# Side-chain changes in a minibinder against a Hydrogenophilus oxidoreductase

The target was an oxidoreductase from Hydrogenophilus, or possibly one domain of it.

Target sequence: MWWLDLEGAVHPFDRERFKPMTEPSAAVWMTVEDDPAWLPDEALAHVEAIAIEFPKFTDGRPFSLATILRARGWHGPLFAVGHFLLDQLDYLRRCGFTGFAPDPERYPYETLCELGPRLLRVFTEPYQASSAVPQPLWLRVRRDRAEQPVSEIEV

Its site combined loops and short helical stretches, which faced two helices of a 66-residue minibinder.

Starting binder: QSEYEYHSERRVKKWIKFYKKVVEKAKDDDSDLAKFFLEAFKKKLKKIAEKYKDYPEIQELIKEVQ

Predicted complex (target, then binder):
């Protein structure tokens, strides 16, 4: 129930703040069963914070939800919550996540406080840092959000 | 051509079912935020109603949620 910010500080995560996409709220909880395109542009403009659930360590769909939201020009605090590894922090940041609340069974408070700041310092260095995890080229190529916005679902 | 229409129709039906849940959750919420959400969703429903005016199944779903 703790989250790491981009500056390496650890805070209590208020899970109850976030409501499903079906509820009017300034703080929205998204799952992999949700489609961000279901929110009209006008509704998304009133959303101040989003939390995306990571249901499994091997599930890549939460990263796609994040990139879609950023491509639509939504720029609020974006939280990764659940089953992800702190080794993924650089990739999570690149997808647009700004807060990290991993599984407390794997990363209890003390572990998060110890490891979080170390891993974030690595990400503030240039790409020549030792964390040279290969990424497919398509993951590094993104749409220009200002020129090709992803709109609400069109039918 | 019919494959594109079939996929669009399925996506629209799914969205209308989602809209139904939004309206149900928002009807007991008098906040300004709930009013803005409902207006945004109703506006999209109207666009769908016009675009799919020749689809009886979709029109029936729209009628049920209004």
């Amino acid at each position: 129930m703790w989250w790491l910010d981009l500056e390496g500080a650890v805070h209590p995560f208020d899970r109850e703040r976030f409501k499903p996409m079906t509820e009017p709220s300034a703080a929205v909880w998204m799952t992999v069963e949700d489609d961000p395109a279901w929110l009209p542009d006008e509704a998304l403009a009133h959303v101040e914070a989003i939390a995306i659930e990571f249901p499994k360590f091997t599930d890549g769909r939460p990263f796609s939800l994040a990139t879609i939201l950023r491509a639509r020009g939504w720029h609020g605090p974006l939280f990764a919550v659940g089953h992800f590894l702190l080794d993924q922090l650089d990739y999570l940041r690149r997808c647009g996540f700004t807060g990290f609340a991993p599984d407390p069974e794997r990363y209890p408070y003390e572990t998060l406080c110890e490891l979080g700041p170390r891993l974030l310092r690595v990400f503030t260095e240039p790409y020549q840092a030792s964390s040279a995890v290969p990424q497919p080229l398509w993951l590094r190529v993104r749409r220009d959000r200002a020129e090709q916005p992803v709109s609400e679902i069109e039918v | 051509q019919s494959e594109y229409e079939y996929h669009s129709e399925r996506r629209v039906k799914k969205w209308i079912k989602f809209y139904k849940k939004v309206v149900e959750k928002a009807k007991d919420d008098d906040s300004d935020l709930a009013k803005f959400f409902l207006e945004a969703f109703k506006k999209k429903l109207k666009k769908i109603a016009e675009k799919y005016k020749d689809y009886p199944e979709i029109q029936e779903l729209i009628k049920e949620v209004q």

Binder helix 1 lay against target Met21 to Pro24 and Trp38, while helix 2 met target Pro24 to Ala26 and the stretch from Leu39 to His46. All structures and binding outcomes here were predicted, not measured. Each mutant was made from the best binder so far, called the reference, and compared with it.

## Contacts around the target's Met21 to Ala26 loop

The Lys25Arg and Phe41Ile mutant's affinity was estimated to be lower than that of the reference. On helix 1, arginine kept the lysine's contact with target Thr22 but lost Glu23. On helix 2, isoleucine gave up the phenylalanine's packing against target Leu39 and Pro40. Either loss could have been responsible.

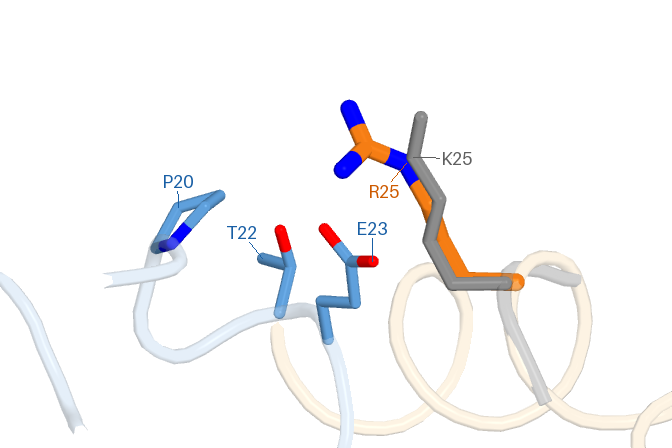
Lys25Arg beside target Pro20, Thr22 and Glu23, with the old side chain gray, the new one orange and target residues blue. In every panel, a dashed line is a polar contact in that particular model; a bond that most other predictions lack is treated as absent in the text.

The binder with Phe18His was predicted to match the reference, which was retained. Like phenylalanine, histidine lay against target Met21, Thr22 and Trp38, suggesting that a smaller, more polar ring could serve at this helix 1 position.

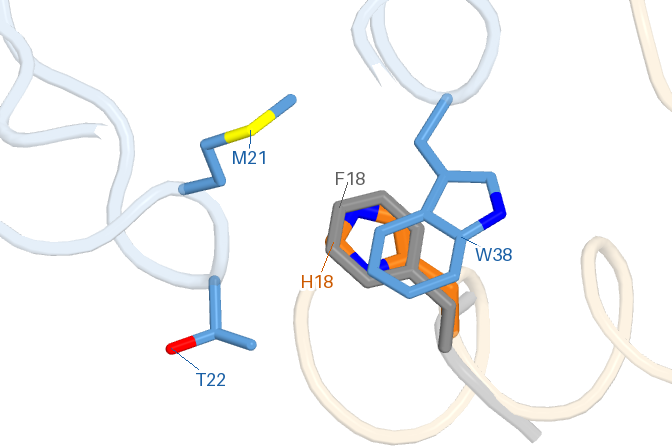
Phe18His with target Met21, Thr22 and Trp38.

Introducing Lys21Arg and Lys51Glu left predicted affinity essentially unchanged. Arginine preserved the helix 1 contact with target Thr22, and position 51 on helix 2 lost only a glancing contact with target Val155. The salt bridge from binder Lys43 to target Glu42 also disappeared, without evident cost.

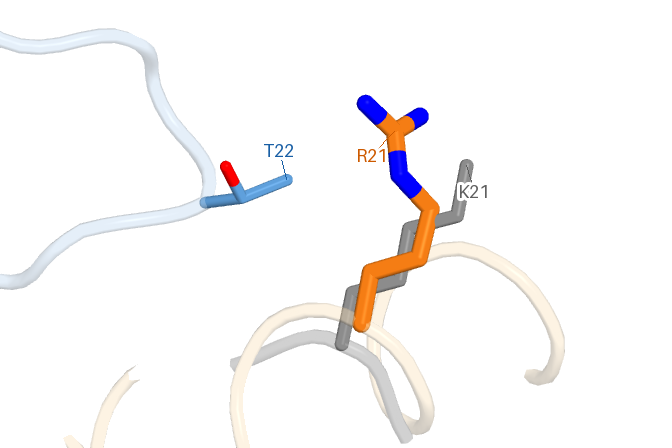
Lys21Arg with target Thr22.

For predicted binding, Phe18Trp was inconsequential. The larger ring still covered target Met21, Thr22 and Trp38. Nearby, binder Lys25 traded packing on target Glu23 for a hydrogen bond to Thr22, and binder Lys21 lost its contact. Position 18 thus seemed tolerant of ring size.

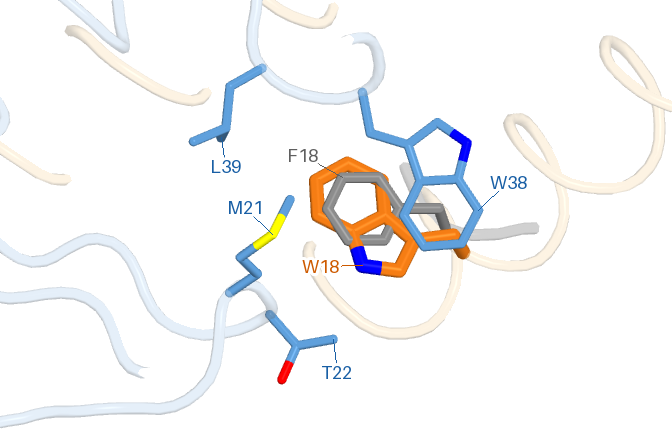
Phe18Trp with target Met21, Thr22, Trp38 and Leu39.

The Leu33Trp mutant's affinity was estimated to fall below that of the reference. On helix 2, leucine had touched target Ser25, Ala26 and His46. Tryptophan exchanged Ala26 for Pro24 and hydrogen-bonded to the Pro24 backbone, but the distant Lys43 bridge to target Glu42 was lost. The indole may have been too bulky for the helix to seat well.

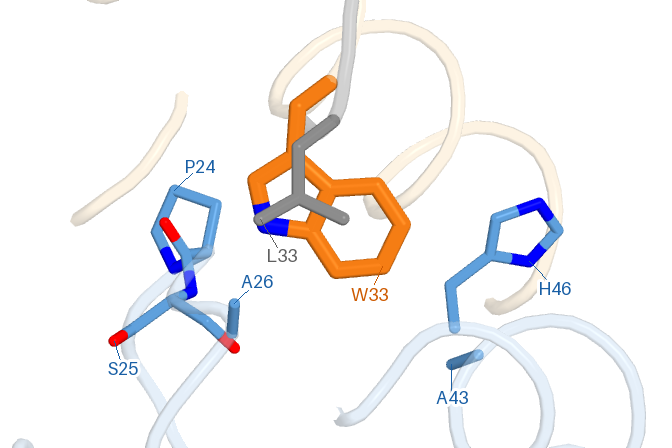
Leu33Trp with target Pro24, Ser25, Ala26, Ala43 and His46.

## The surface around target Trp38 and Pro40, and its margins

The binder with Ala40Gly was predicted to underperform the reference. The alanine methyl on helix 2 had nestled among target Pro40, Glu42 and Ala43, whereas glycine only grazed Pro40 and Glu42. Removing the methyl probably left a gap, and glycine also tends to destabilize helices.

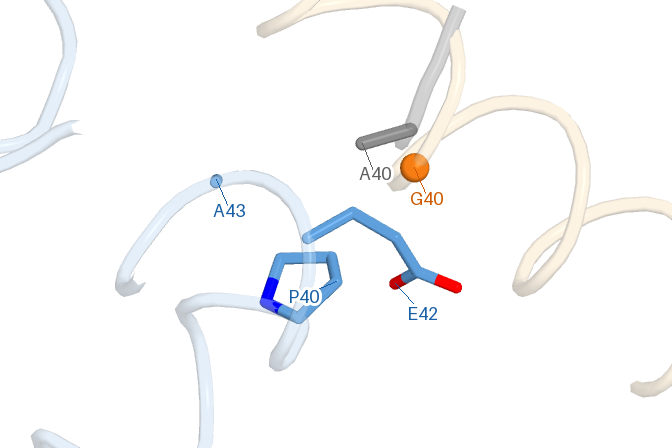
Ala40Gly with target Pro40, Glu42 and Ala43.

Introducing Asp29Met and Phe41Trp decreased predicted affinity. In the binder's loop, methionine packed against target Glu23 and Pro24, where aspartate had only brushed Pro24. Tryptophan kept target Pro40, exchanged Leu39 for Pro24 and hydrogen-bonded to the Trp38 backbone. The added contacts brought no net benefit, and neither change could be singled out.

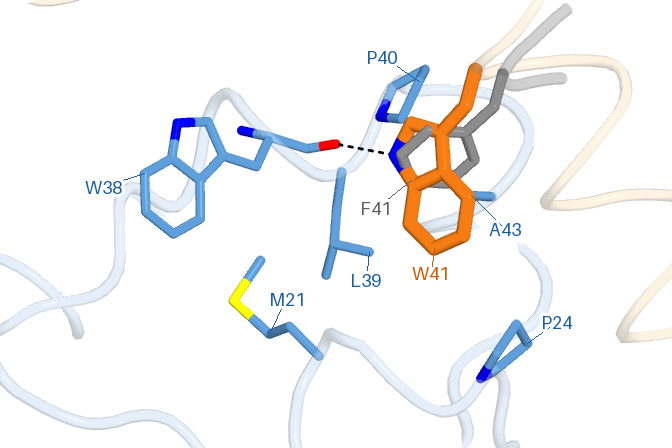
Phe41Trp with target Met21, Pro24, Trp38, Leu39, Pro40 and Ala43.

For predicted binding, Phe18Gln was severely harmful. Glutamine touched and hydrogen-bonded to target Trp38 but abandoned Met21 and Thr22. Binder Trp15 also lost its hydrogen bond to the Trp38 backbone, although other polar contacts formed. Since histidine and tryptophan were tolerated, the position appeared to need a flat ring spanning these target residues.

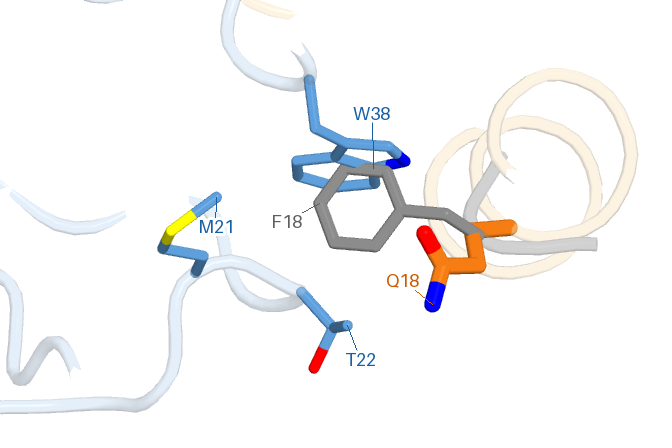
Phe18Gln with target Met21, Thr22 and Trp38.

The Arg11Tyr and Val22Ala mutant's affinity was estimated to be lower than the reference's. On helix 1, arginine had rested on target Ile153, while tyrosine merely skimmed Asp35. Alanine still met target Thr22, though with less nonpolar surface than valine. Either change might have loosened the helix's hold.

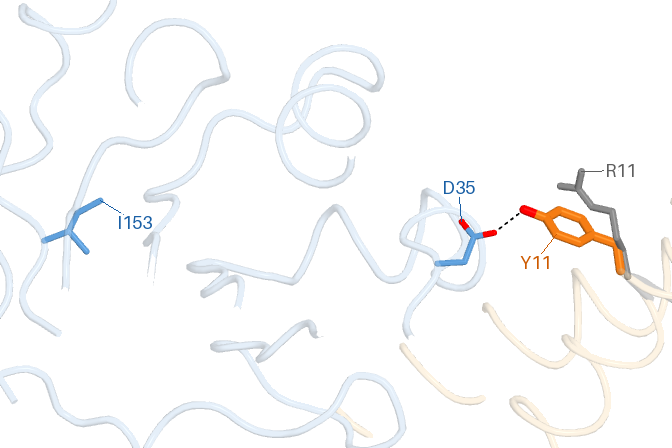
Arg11Tyr with target Asp35 and Ile153.

The binder with Lys44Glu was predicted to perform on a par with the reference. Reversing this helix 2 charge removed a salt bridge to target Glu152 but preserved packing on Pro40. The bridge probably contributed little, as is common for exposed ion pairs.

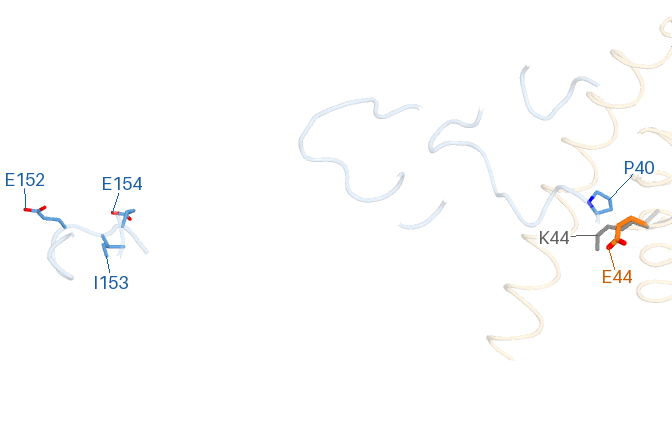
Lys44Glu with target Pro40, Glu152, Ile153 and Glu154.

Introducing Asp29Gly and Lys51Tyr reduced predicted affinity. The original residues had only grazed target Pro24 and Val155, respectively, and neither replacement made a lasting contact. Binder Ala34 also lost its packing on target Pro24. A more flexible binder loop was one possible cause, but the changes were not separated.

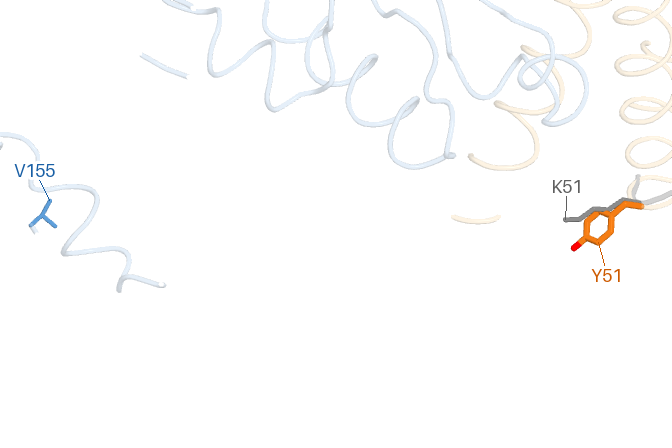
Lys51Tyr with target Val155.

For predicted binding, Phe37Trp made little difference. Phenylalanine on helix 2 had spanned target Pro24 and Ala43, and tryptophan additionally reached Glu23, Leu39 and Val47. There appeared to be room for a larger ring, but no reward for it.

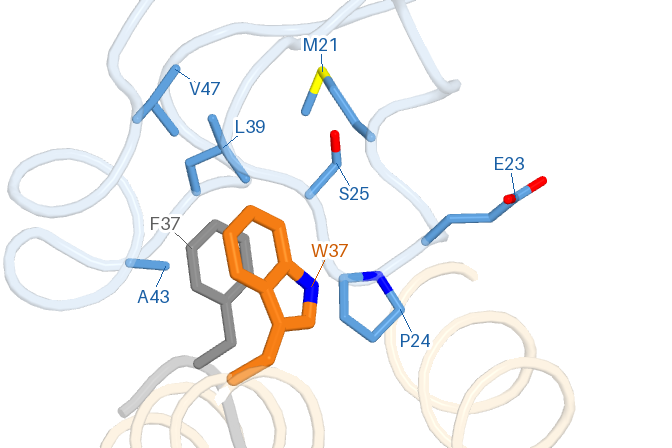
Phe37Trp with target Met21, Glu23, Pro24, Ser25, Leu39, Ala43 and Val47.

The Ala40Phe mutant's affinity was estimated to be weaker than that of the reference. Phenylalanine retained target Glu42 but lost Pro40 and Ala43, and the neighbouring Lys43 bridge to target Glu42 broke. Together with the glycine result, this suggested a space suited to a methyl group.

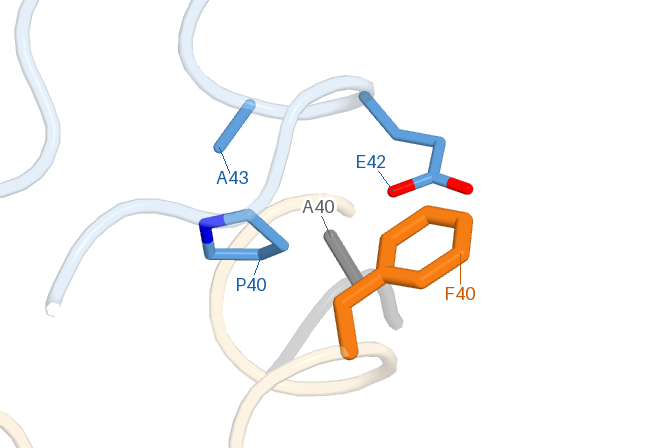
Ala40Phe with target Pro40, Glu42 and Ala43.

The binder with Val12Lys and Phe41Leu was predicted to underperform the reference by a wide margin. Lysine on helix 1 lost the valine's contact with target Val155, while leucine lost target Leu39 and scarcely reached Pro40. The hydrogen bond to the target Trp38 backbone passed from binder Trp15 to Tyr19. Weakened nonpolar packing on both helices was a plausible cause.

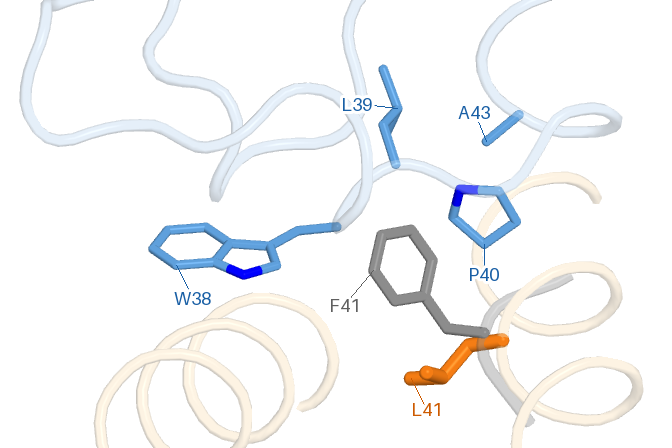
Phe41Leu with target Trp38, Leu39, Pro40 and Ala43.

## The flanks of target Thr22, Pro24 and His46

Introducing Val22Arg lowered predicted affinity. Arginine kept the valine's contact with target Thr22 and added hydrogen bonds to the backbone of Met21 and Glu23. These may not have repaid the cost of confining a long, charged side chain between helix 1 and the target loop.

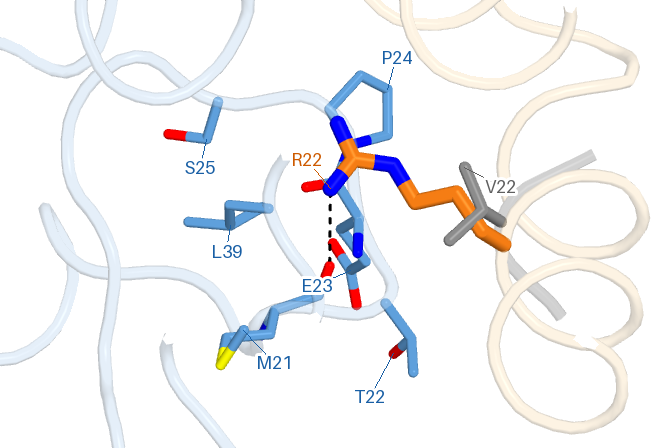
Val22Arg with target Met21, Thr22, Glu23, Pro24, Ser25 and Leu39.

For predicted binding, Leu33Ile was beneficial, and this mutant became the reference. Isoleucine retained target Ser25 and His46 and exchanged Ala26 for Pro24. Binder Val22 now also reached target Pro24, and binder Phe37 reached target Val47. Tryptophan had made the same exchange without benefit, so the gain more likely came from a compact shape that let neighbouring residues pack well.

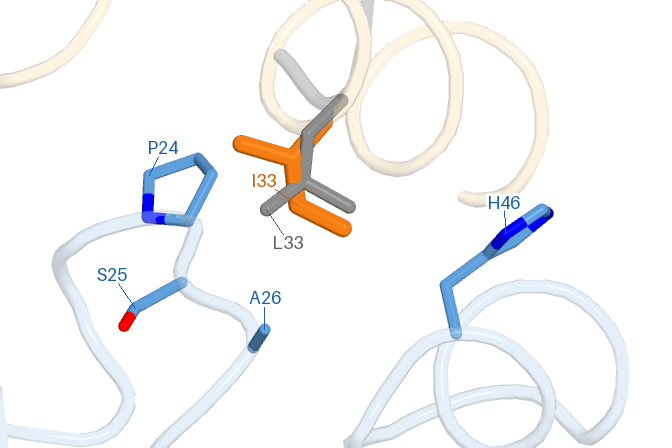
Leu33Ile with target Pro24, Ser25, Ala26 and His46.

The Lys25Asp mutant's affinity was estimated to be lower than that of the new reference, in which the lysine formed a salt bridge with target Glu23. Aspartate still touched target Thr22 and hydrogen-bonded to it, but brought a negative charge close to Glu23. Attraction had probably given way to repulsion.

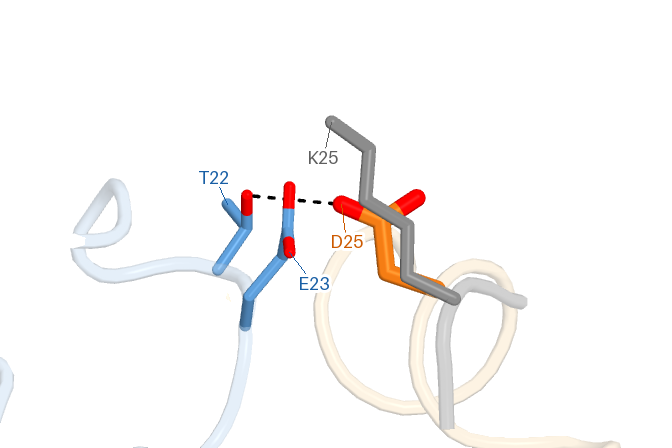
Lys25Asp with target Thr22 and Glu23.

The binder with Val22Ile and Ala34Leu was predicted to fall far short of the reference. Isoleucine still touched target Thr22 and Pro24, and leucine on helix 2 still touched Pro24. However, binder Ala26 and Ile33 both lost that proline, suggesting that the added bulk at one or both positions pushed it away.

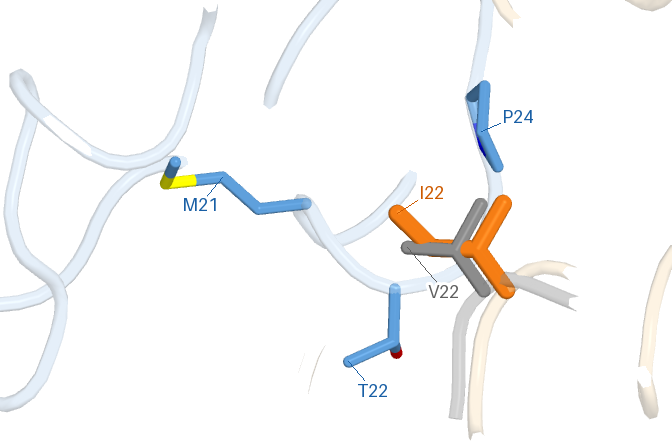
Val22Ile with target Met21, Thr22 and Pro24.

Introducing Phe18His and Phe36Ile increased predicted affinity, and both changes were carried forward. Histidine kept target Met21, Thr22 and Trp38 and added a hydrogen bond to the Met21 backbone. Isoleucine on helix 2 preserved the phenylalanine's contact with target His46. Binder Phe37 gained target Leu39, while binder Ile33 lost target Pro24. Phe18His alone had been neutral in the starting binder and Phe36Ile was never tested alone, so neither could be given sole credit.

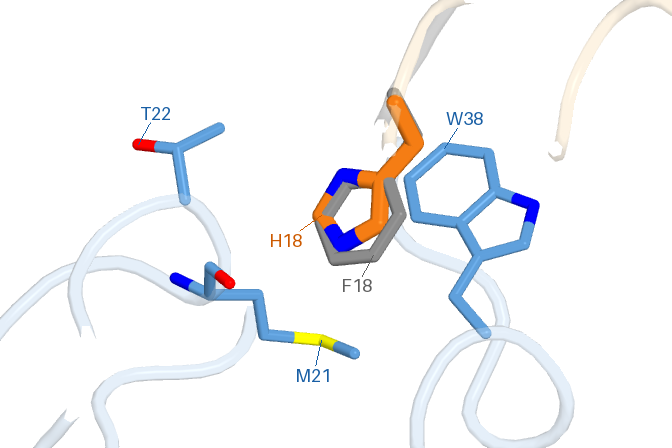
Phe18His with target Met21, Thr22 and Trp38.

## The interface as a whole

The best design carried Phe18His, Leu33Ile and Phe36Ile. It was predicted to bind better than the starting binder, with a confidently modelled interface.

Final binder: QSEYEYHSERRVKKWIKHYKKVVEKAKDDDSDIAKIFLEAFKKKLKKIAEKYKDYPEIQELIKEVQ

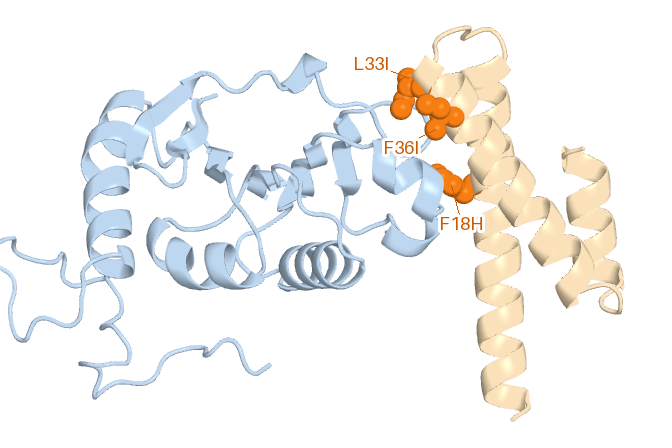
The final complex, with the target pale blue, the binder pale orange and the side chains that differ from the start as orange spheres.

On helix 1, the predictions favored an aromatic ring at position 18 across target Met21, Thr22 and Trp38. Beside it, binder Trp15, which was never varied, packed on target Trp38 and hydrogen-bonded to its backbone. Valine was preferred at position 22, and lysine over aspartate at position 25, near target Glu23.

On helix 2, they favored isoleucine at 33 against target Ser25 and His46, an aromatic ring at 37 between target Pro24 and Ala43, and alanine at 40. Evidence from paired changes also supported alanine at 34, isoleucine at 36 and phenylalanine at 41, over target Leu39 and Pro40.

They disfavored glutamine at 18, arginine at 22, a large ring at 33 or 40, glycine at 40 and, less certainly, crowding around target Pro24. Overall, the predictions favored closely fitted packing over additional hydrogen bonds or peripheral salt bridges.